Substitutions in a minibinder against an Impact N-terminal domain-containing protein

The target, possibly one domain of an Impact N-terminal domain-containing protein from the Terrabacteria group: MLLNEFELTIKKSKFIGLLYKIDTEEDIKKILSDVKGKHPKAKHFPYAYILGSSAGKTDDKEPHNSAGMQIYNILNYNNLNSHLLIIIRYFGGTKLGASNLLRTYLEVAKNVTKKITN

The starting minibinder, 66 residues long: SAEDAYLYINAILYYRGIIEDKNYPELERLVEAGDKEGVRKLIEKLAKEQKVPISDQEIQKLVGLV

Predicted complex (target, then binder):
Amino acid sequence: MLLNEFELTIKKSKFIGLLYKIDTEEDIKKILSDVKGKHPKAKHFPYAYILGSSAGKTDDKEPHNSAGMQIYNILNYNNLNSHLLIIIRYFGGTKLGASNLLRTYLEVAKNVTKKITN
Amino acid sequence: SAEDAYLYINAILYYRGIIEDKNYPELERLVEAGDKEGVRKLIEKLAKEQKVPISDQEIQKLVGLV
């Protein structure tokens, strides 16, 4: 179940954060398939999830630890078990530096989770 | 690893509104050096500058990852 959405644009790249409540690993597979099908021109689909004692993350070809780990750390800090957070990136033609990219993923993850915390 | 510790501490400090991207290189350097006291002092300095309360217990938890 989609709980929240947050979007920002920086240097012509668009980032869309999607926060889901999940019950099973099959939910994760279905959601990822659906999101990728709805966004055929998006460049990257980094994500993280926590589900019971299980967790997963990926940068989806973004630089190492720029996206997946940031998303995971925000989920973990907020105790968001049984959640999946996907951040979709459309590349806009202007490169972000590594620090800006890492901060941007943190900004999206923070804002999409803000209404769930507390 | 030192990288994992840096990334977690950085993410928490960002979420709390304590760190800005201009401070990332200094935090990364201190964590990679294993400089627990340097990390503690940096967190305290930035939290004071941003006027964000952070408990000694939370600081110790983060520093303990170094």
């Amino acid at each position: 179940m989609l709980l929240n959405e947050f979007e920002l644009t920086i240097k012509k790249s668009k980032f869309i954060g999607l926060l889901y409540k999940i019950d099973t690993e099959e939910d994760i597979k279905k959601i990822l398939s659906d999101v990728k099908g709805k966004h055929p021109k998006a460049k990257h689909f980094p994500y993280a999830y926590i589900l019971g004692s299980s967790a997963g993350k990926t940068d989806d070809k973004e630089p190492h630890n720029s996206a997946g780990m940031q998303i995971y750390n925000i989920l973990n800090y907020n105790n968001l078990n049984s959640h999946l957070l996907i951040i979709i990136r459309y590349f806009g033609g202007t490169k972000l530096g590594a620090s800006n990219l890492l901060r941007t993923y943190l900004e999206v993850a923070k804002n999409v989770t803000k209404k769930i915390t507390n | 690893s030192a990288e994992d510790a840096y990334l977690y501490i950085n993410a928490i400090l960002y979420y709390r509104g304590i760190i800005e991207d201009k401070n990332y290189p200094e935090l990364e350097r201190l964590v990679e050096a294993g400089d627990k006291e340097g990390v503690r002092k940096l967190i305290e300095k930035l939290a004071k500058e941003q006027k964000v309360p952070i408990s000694d217990q939370e600081i110790q938890k983060l520093v303990g990852l170094v």

The site is mostly helical. One stretch of the target presents Met69, Gln70, Asn73, Ile74, Tyr77 and Asn78, just after the loop residues His64 and Asn65. Another runs from Ser99 to Thr117 and includes Arg103, Leu106 and Lys110. The binder meets them mainly with helices 1 and 2.

All structures and outcomes here are predictions from a modeled interface, not measurements. Each round makes substitutions in the best binder so far, the parent sequence, and is judged against it.

Round 1. What do Leu7→Phe and Tyr14→Ala, both in helix 1, do to the design?

Prediction: They are expected to reduce affinity greatly. Tyr14 lies against target Arg103, Leu106, Glu107 and Lys110, whereas alanine only grazes Leu106 and Lys110. Phe7 keeps target Asn65 but trades Met69 for Leu102. Losing the broad ring at 14 is a plausible cost, though either substitution could contribute.

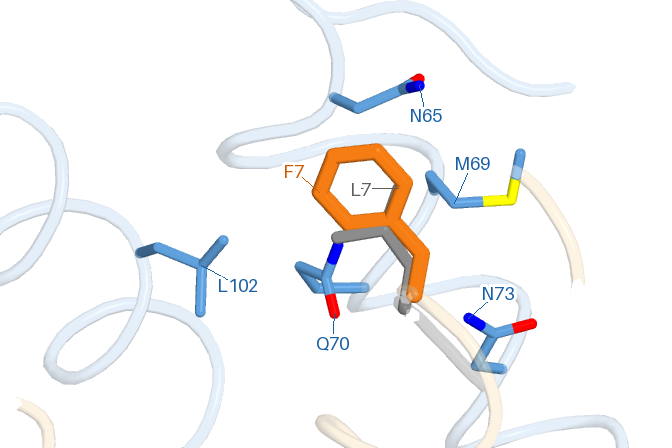
Leu7→Phe near target Asn65, Met69 and Leu102, with the old side chain gray, the new one orange and target residues blue. Here and below, any dashes link polar atoms that lie close in one sampled model; the text counts only contacts that most of the models share.

Round 2. How do Asp21→Lys and Tyr24→Gln in helix 2 fare?

Prediction: The calculation disfavors them. Asp21's salt bridge to target Arg103 gives way to a lysine hydrogen bond with Asn100, and Gln24 loses the tyrosine's contact with target Leu102. A positive charge probably suits the neighborhood of an arginine poorly.

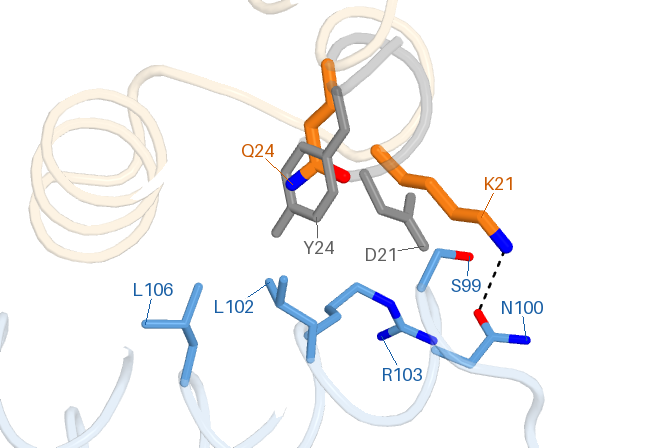
Asp21→Lys and Tyr24→Gln near target Asn100, Leu102 and Arg103.

Round 3. What follows from Ile12→Tyr with Tyr14→Trp?

Prediction: Expected affinity falls sharply. In the parent sequence, Ile12 rests on target Tyr77 and Tyr14 on the helix bearing Leu106. The variant cannot be placed reliably, so crowding by the larger rings is only a guess.

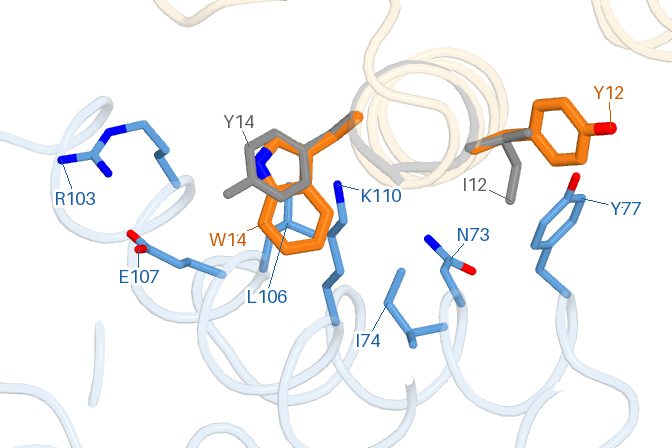
Ile12→Tyr and Tyr14→Trp overlaid on the parent pose, near target Tyr77 and Leu106.

Round 4. How does Ala11→Ser with Tyr14→Glu compare?

Prediction: This pair is disfavored. Ala11, in helix 1, only brushes the target, while serine hydrogen-bonds to target Asn73. Glu14 keeps target Arg103 and Leu106 but loses Glu107 and Lys110, and binder Tyr15 loses its packing against Asn78 and its bond to Thr117. The losses apparently outweigh the gain.

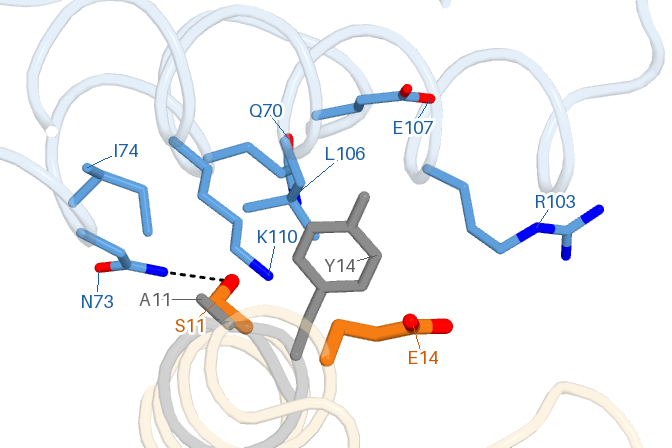
Ala11→Ser and Tyr14→Glu near target Asn73, Arg103 and Leu106.

Round 5. What about Ala11→Gly with Glu58→Asp?

Prediction: The calculation strongly disfavors them and finds no dependable binding arrangement. Glycine may loosen helix 1, and the shorter aspartate may miss the hydrogen bond that Glu58 makes from helix 4 to target Tyr77.

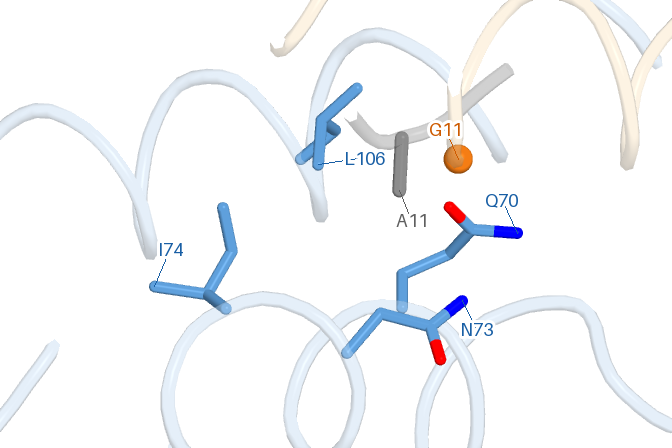
Ala11→Gly near target Gln70, Asn73, Ile74 and Leu106.

Round 6. What does Asp4→Val do on its own?

Prediction: It is expected to enhance affinity and joins the parent sequence. Asp4 skims target Met69 and valine makes no lasting contact, so direct contacts do not explain the gain. Elsewhere, binder Ala11 settles against target Asn73, and binder Asp21 and Tyr24 against Ser99. Binder Tyr15 loses its bond to target Thr117, and binder Arg16 and Glu58 leave Tyr77.

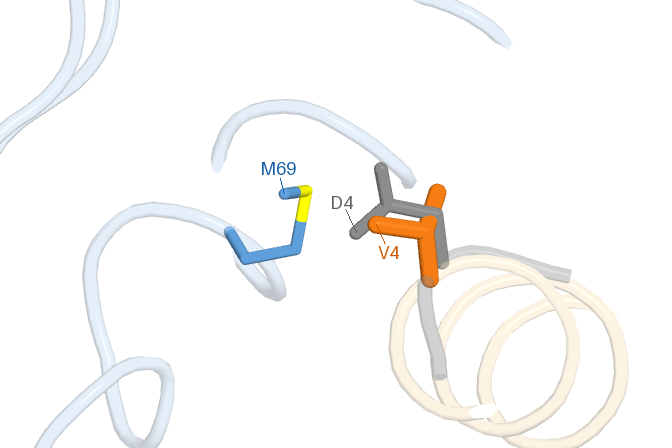
Asp4→Val beside target Met69.

Round 7. With Val4 in place, how do Ala11→Ser and Tyr15→His fare?

Prediction: They are expected to reduce affinity markedly, and the binder's placement becomes uncertain. Tyr15 nestles among target Ile74, Tyr77, Asn78 and Lys110 and hydrogen-bonds to Asn78. The smaller histidine may not span that patch, although serine could share the blame.

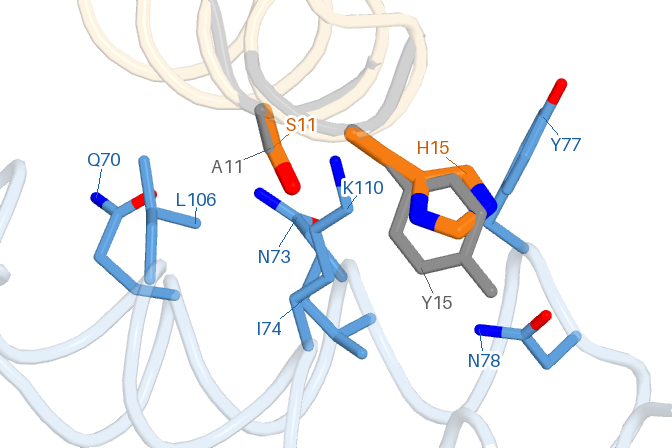
Ala11→Ser and Tyr15→His overlaid on the parent pose, near target Asn73, Tyr77 and Asn78.

Round 8. What is the effect of Glu3→Arg with Tyr15→Phe?

Prediction: The pair is heavily disfavored, and the binder shifts on the target. Arg3 gives up glutamate's light touch on target His64 and Asn65. Phe15, lacking the hydroxyl, retains only packing against target Lys110. This round cannot separate the two effects.

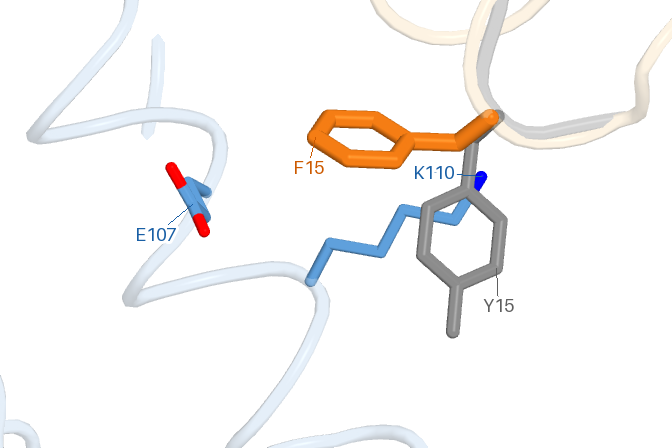
Tyr15→Phe near target Glu107 and Lys110, with the parent binder overlaid on the new pose.

Round 9. How does the calculation treat Leu7→Phe with Asp21→Ser?

Prediction: It strongly disfavors them, leaving no trustworthy complex. Leu7 fits against target Asn65, Met69 and Leu102, where a rigid ring may be awkward. Uncharged serine cannot replace Asp21's salt bridge to target Arg103.

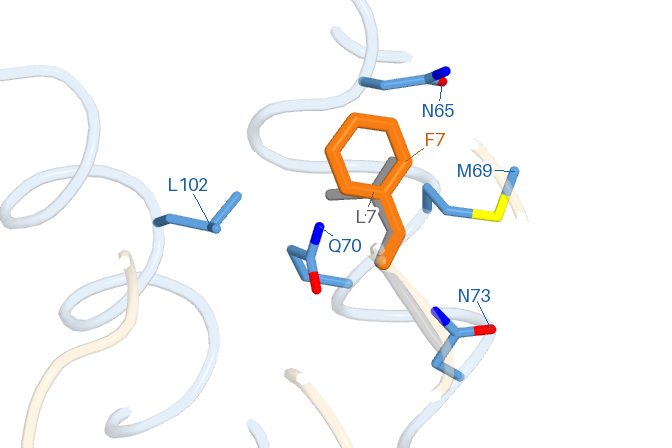
Leu7→Phe overlaid on the parent pose, near target Asn65, Met69 and Leu102.

Round 10. What happens with Tyr8→Lys and Asp21→Gln?

Prediction: Expected affinity is much reduced, and the bound arrangement is unresolved. Tyr8 only brushes target Asn73, Asn76 and Tyr77, while Asp21 pairs with target Arg103. Removing that negative charge is a likely cost, but lysine's share is unknown.

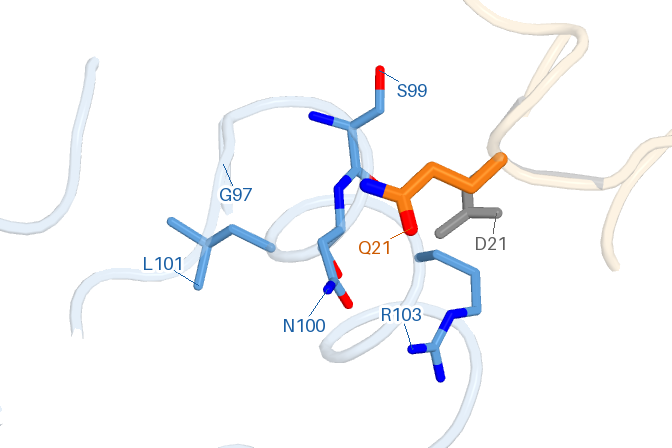
Asp21→Gln overlaid on the parent pose, near target Ser99, Asn100 and Arg103.

Round 11. How does Ala11→Val fare alone?

Prediction: It is strongly disfavored, with no reliable placement. Ala11 sits against target Asn73, close to Gln70, Ile74 and Leu106. There may be too little room for a branched side chain, and valine also suits helices less well.

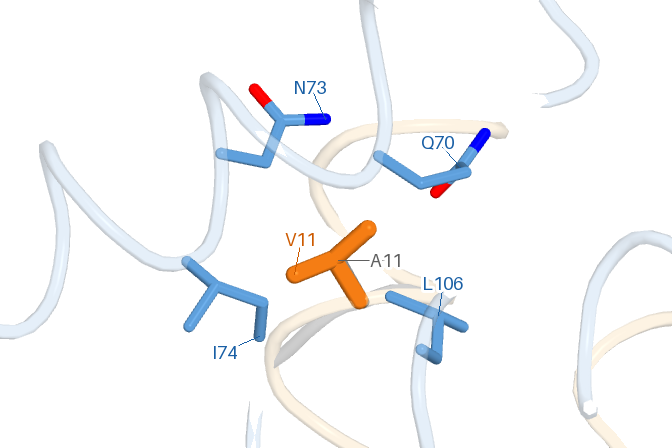
Ala11→Val overlaid on the parent pose, near target Asn73, Ile74 and Leu106.

Round 12. What does Glu3→Arg do by itself?

Prediction: It is expected to reduce affinity greatly. Light contact with target His64 and Asn65 becomes light contact with Leu102. Binder Arg16 and Glu58 regain target Tyr77, while binder Asp21 and Tyr24 leave Ser99. These small exchanges hardly explain the drop. One possibility is that an acid near the start of helix 1 helps stabilize it.

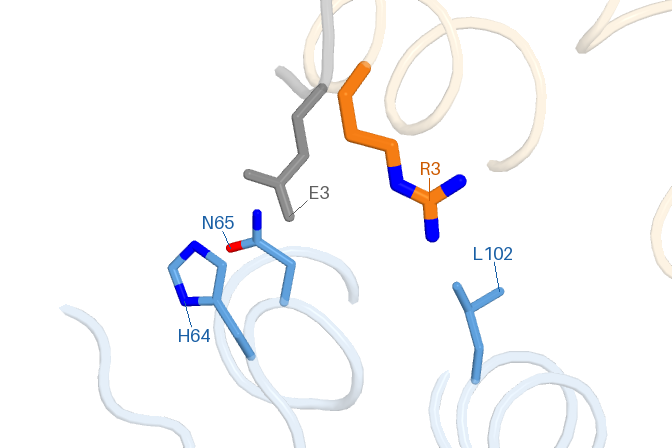
Glu3→Arg near target His64, Asn65 and Leu102.

Round 13. How does Glu3→Tyr compare with the parent sequence?

Prediction: The calculation disfavors it by a wide margin and cannot position the binder with confidence. Since both a basic and an aromatic replacement fare badly, Glu3 seems to matter more than its faint contact with the target loop suggests.

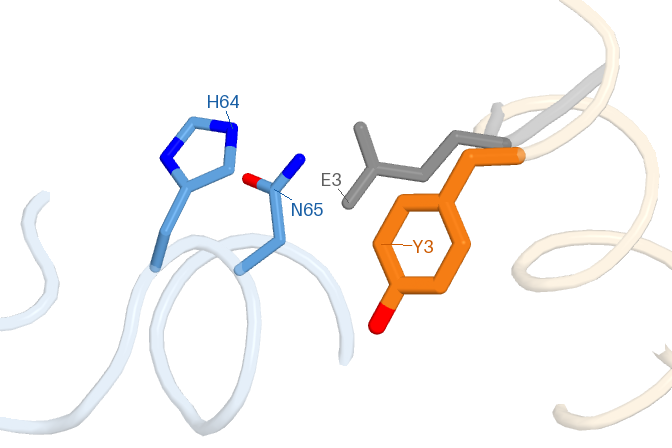
Glu3→Tyr overlaid on the parent pose, near target His64 and Asn65.

Round 14. What results from Tyr15→Arg?

Prediction: Expected affinity drops steeply, and no convincing complex emerges. This substitution isolates position 15. A flexible, charged chain probably cannot reproduce the ring's fit against target Ile74 and Tyr77, and target Lys110 may repel it.

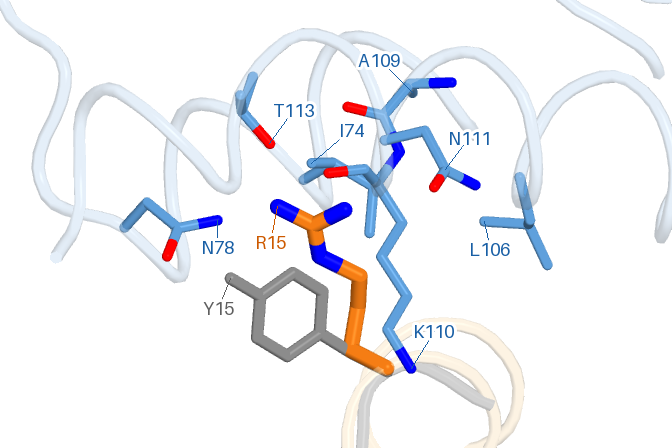
Tyr15→Arg overlaid on the parent pose, near target Ile74, Asn78 and Lys110.

Round 15. What about Ile12→Val with Tyr14→Phe?

Prediction: The calculation favors the pair, and both are carried forward. Val12 still meets target Tyr77, and Phe14 still covers target Arg103, Leu106, Glu107 and Lys110, so the hydroxyl appears dispensable. Binder Tyr8 and Arg16 now lean on target Tyr77 and binder Tyr15 bonds to Thr117 again, though helix 2 loses target Ser99. The trimmed side chains may let helix 1 seat better, but neither can be credited alone.

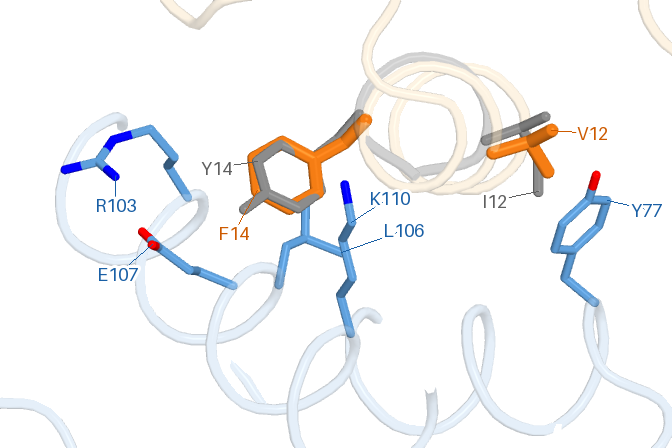
Ile12→Val and Tyr14→Phe near target Tyr77, Arg103, Leu106 and Lys110.

Round 16. How do Phe14→Tyr and Tyr15→Phe fare together?

Prediction: The swap is expected to reduce affinity. Tyr14 gains a backbone hydrogen bond to target Lys110 but loses Arg103. Phe15 keeps the ring's packing and adds target Lys114, yet forfeits the hydrogen bonds to Asn78 and Thr117. The hydroxyl seems more useful at 15 than at 14.

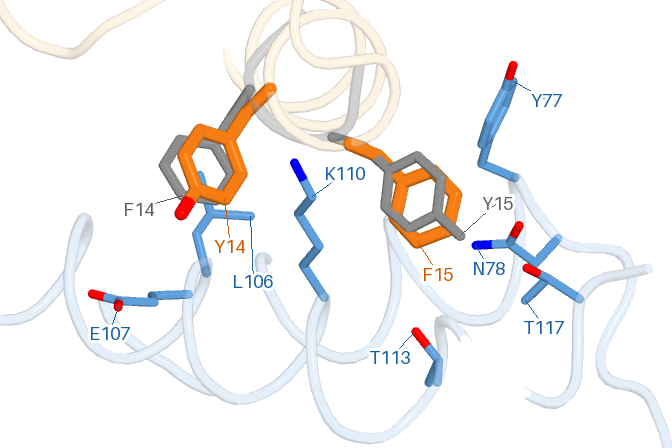
Phe14→Tyr and Tyr15→Phe near target Asn78, Lys110 and Thr117.

Round 17. What is the effect of Tyr15→Gln with Asp21→Glu?

Prediction: They are strongly disfavored, and the binder's position is left in doubt. Glutamate preserves the charge that pairs with target Arg103, whereas glutamine removes the ring lying on target Ile74 and Tyr77. That makes position 15 the likelier cause.

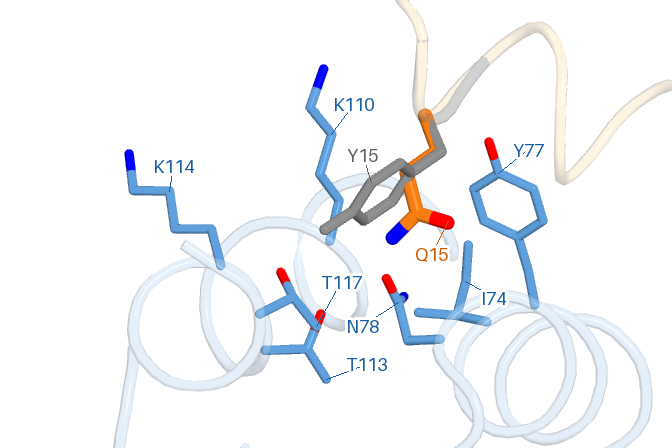
Tyr15→Gln overlaid on the parent pose, near target Ile74, Tyr77 and Asn78.

Round 18. What is the effect of Leu7→Asn with Asp21→Glu?

Prediction: They are expected to enhance affinity, and both are kept. Asn7 loses target Asn65 but retains Met69 and a backbone bond to Asn73, while adding a hydrogen bond to Gln70. The longer Glu21 keeps the salt bridge to target Arg103 and hydrogen-bonds to Ser99 and the backbone of Asn100. Binder Glu3 also bonds to target His64. Better pairing with these polar groups probably helps, though neither substitution is tested alone.

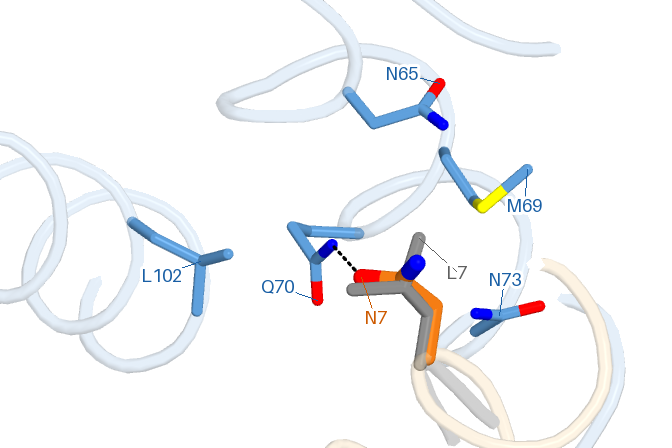
Leu7→Asn near target Met69, Gln70 and Asn73.

The best design overall comes from round 18 and is strongly favored over the start by the calculation. It carries Asp4→Val, Leu7→Asn, Ile12→Val, Tyr14→Phe and Asp21→Glu, and its interface is modeled with confidence.

Its sequence: SAEVAYNYINAVLFYRGIIEEKNYPELERLVEAGDKEGVRKLIEKLAKEQKVPISDQEIQKLVGLV

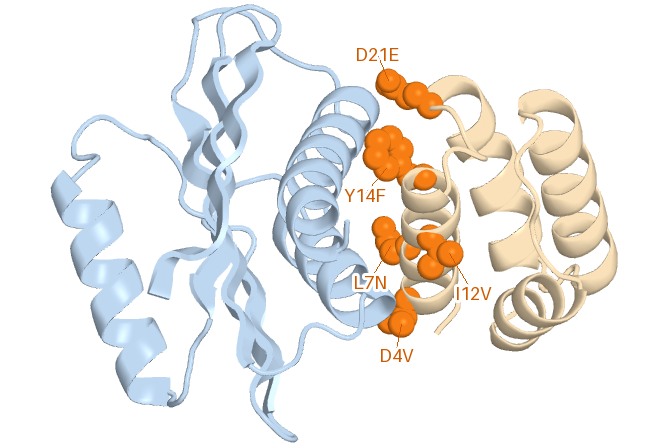
The final complex, with the target pale blue, the binder pale orange and side chains that differ from the start as orange spheres.

Against this target, the predictions favor neighboring aromatic rings on binder helix 1. Phe14 covers the target helix around Leu106, and Tyr15 rests against target Ile74, Tyr77 and Lys110 while hydrogen-bonding to Asn78. Beside them, the favored binder has a small alanine at 11, facing target Asn73, and a modest aliphatic residue at 12, facing Tyr77.

Around this core, they favor polar partners: binder Glu3 for target His64 and Asn65, and an acid at binder position 21 for target Arg103. Glutamate there does best in combination with Asn7, which reaches target Gln70. Binder Val4 is favored without any steady contact.

The calculations argue against valine at 11, arginine or tyrosine at 3, and arginine at 15. Evidence from paired substitutions, which is less direct, also counts against the other replacements of Tyr15, a missing or enlarged ring at 14, phenylalanine at 7, glycine or serine at 11, and loss of the negative charge at 21.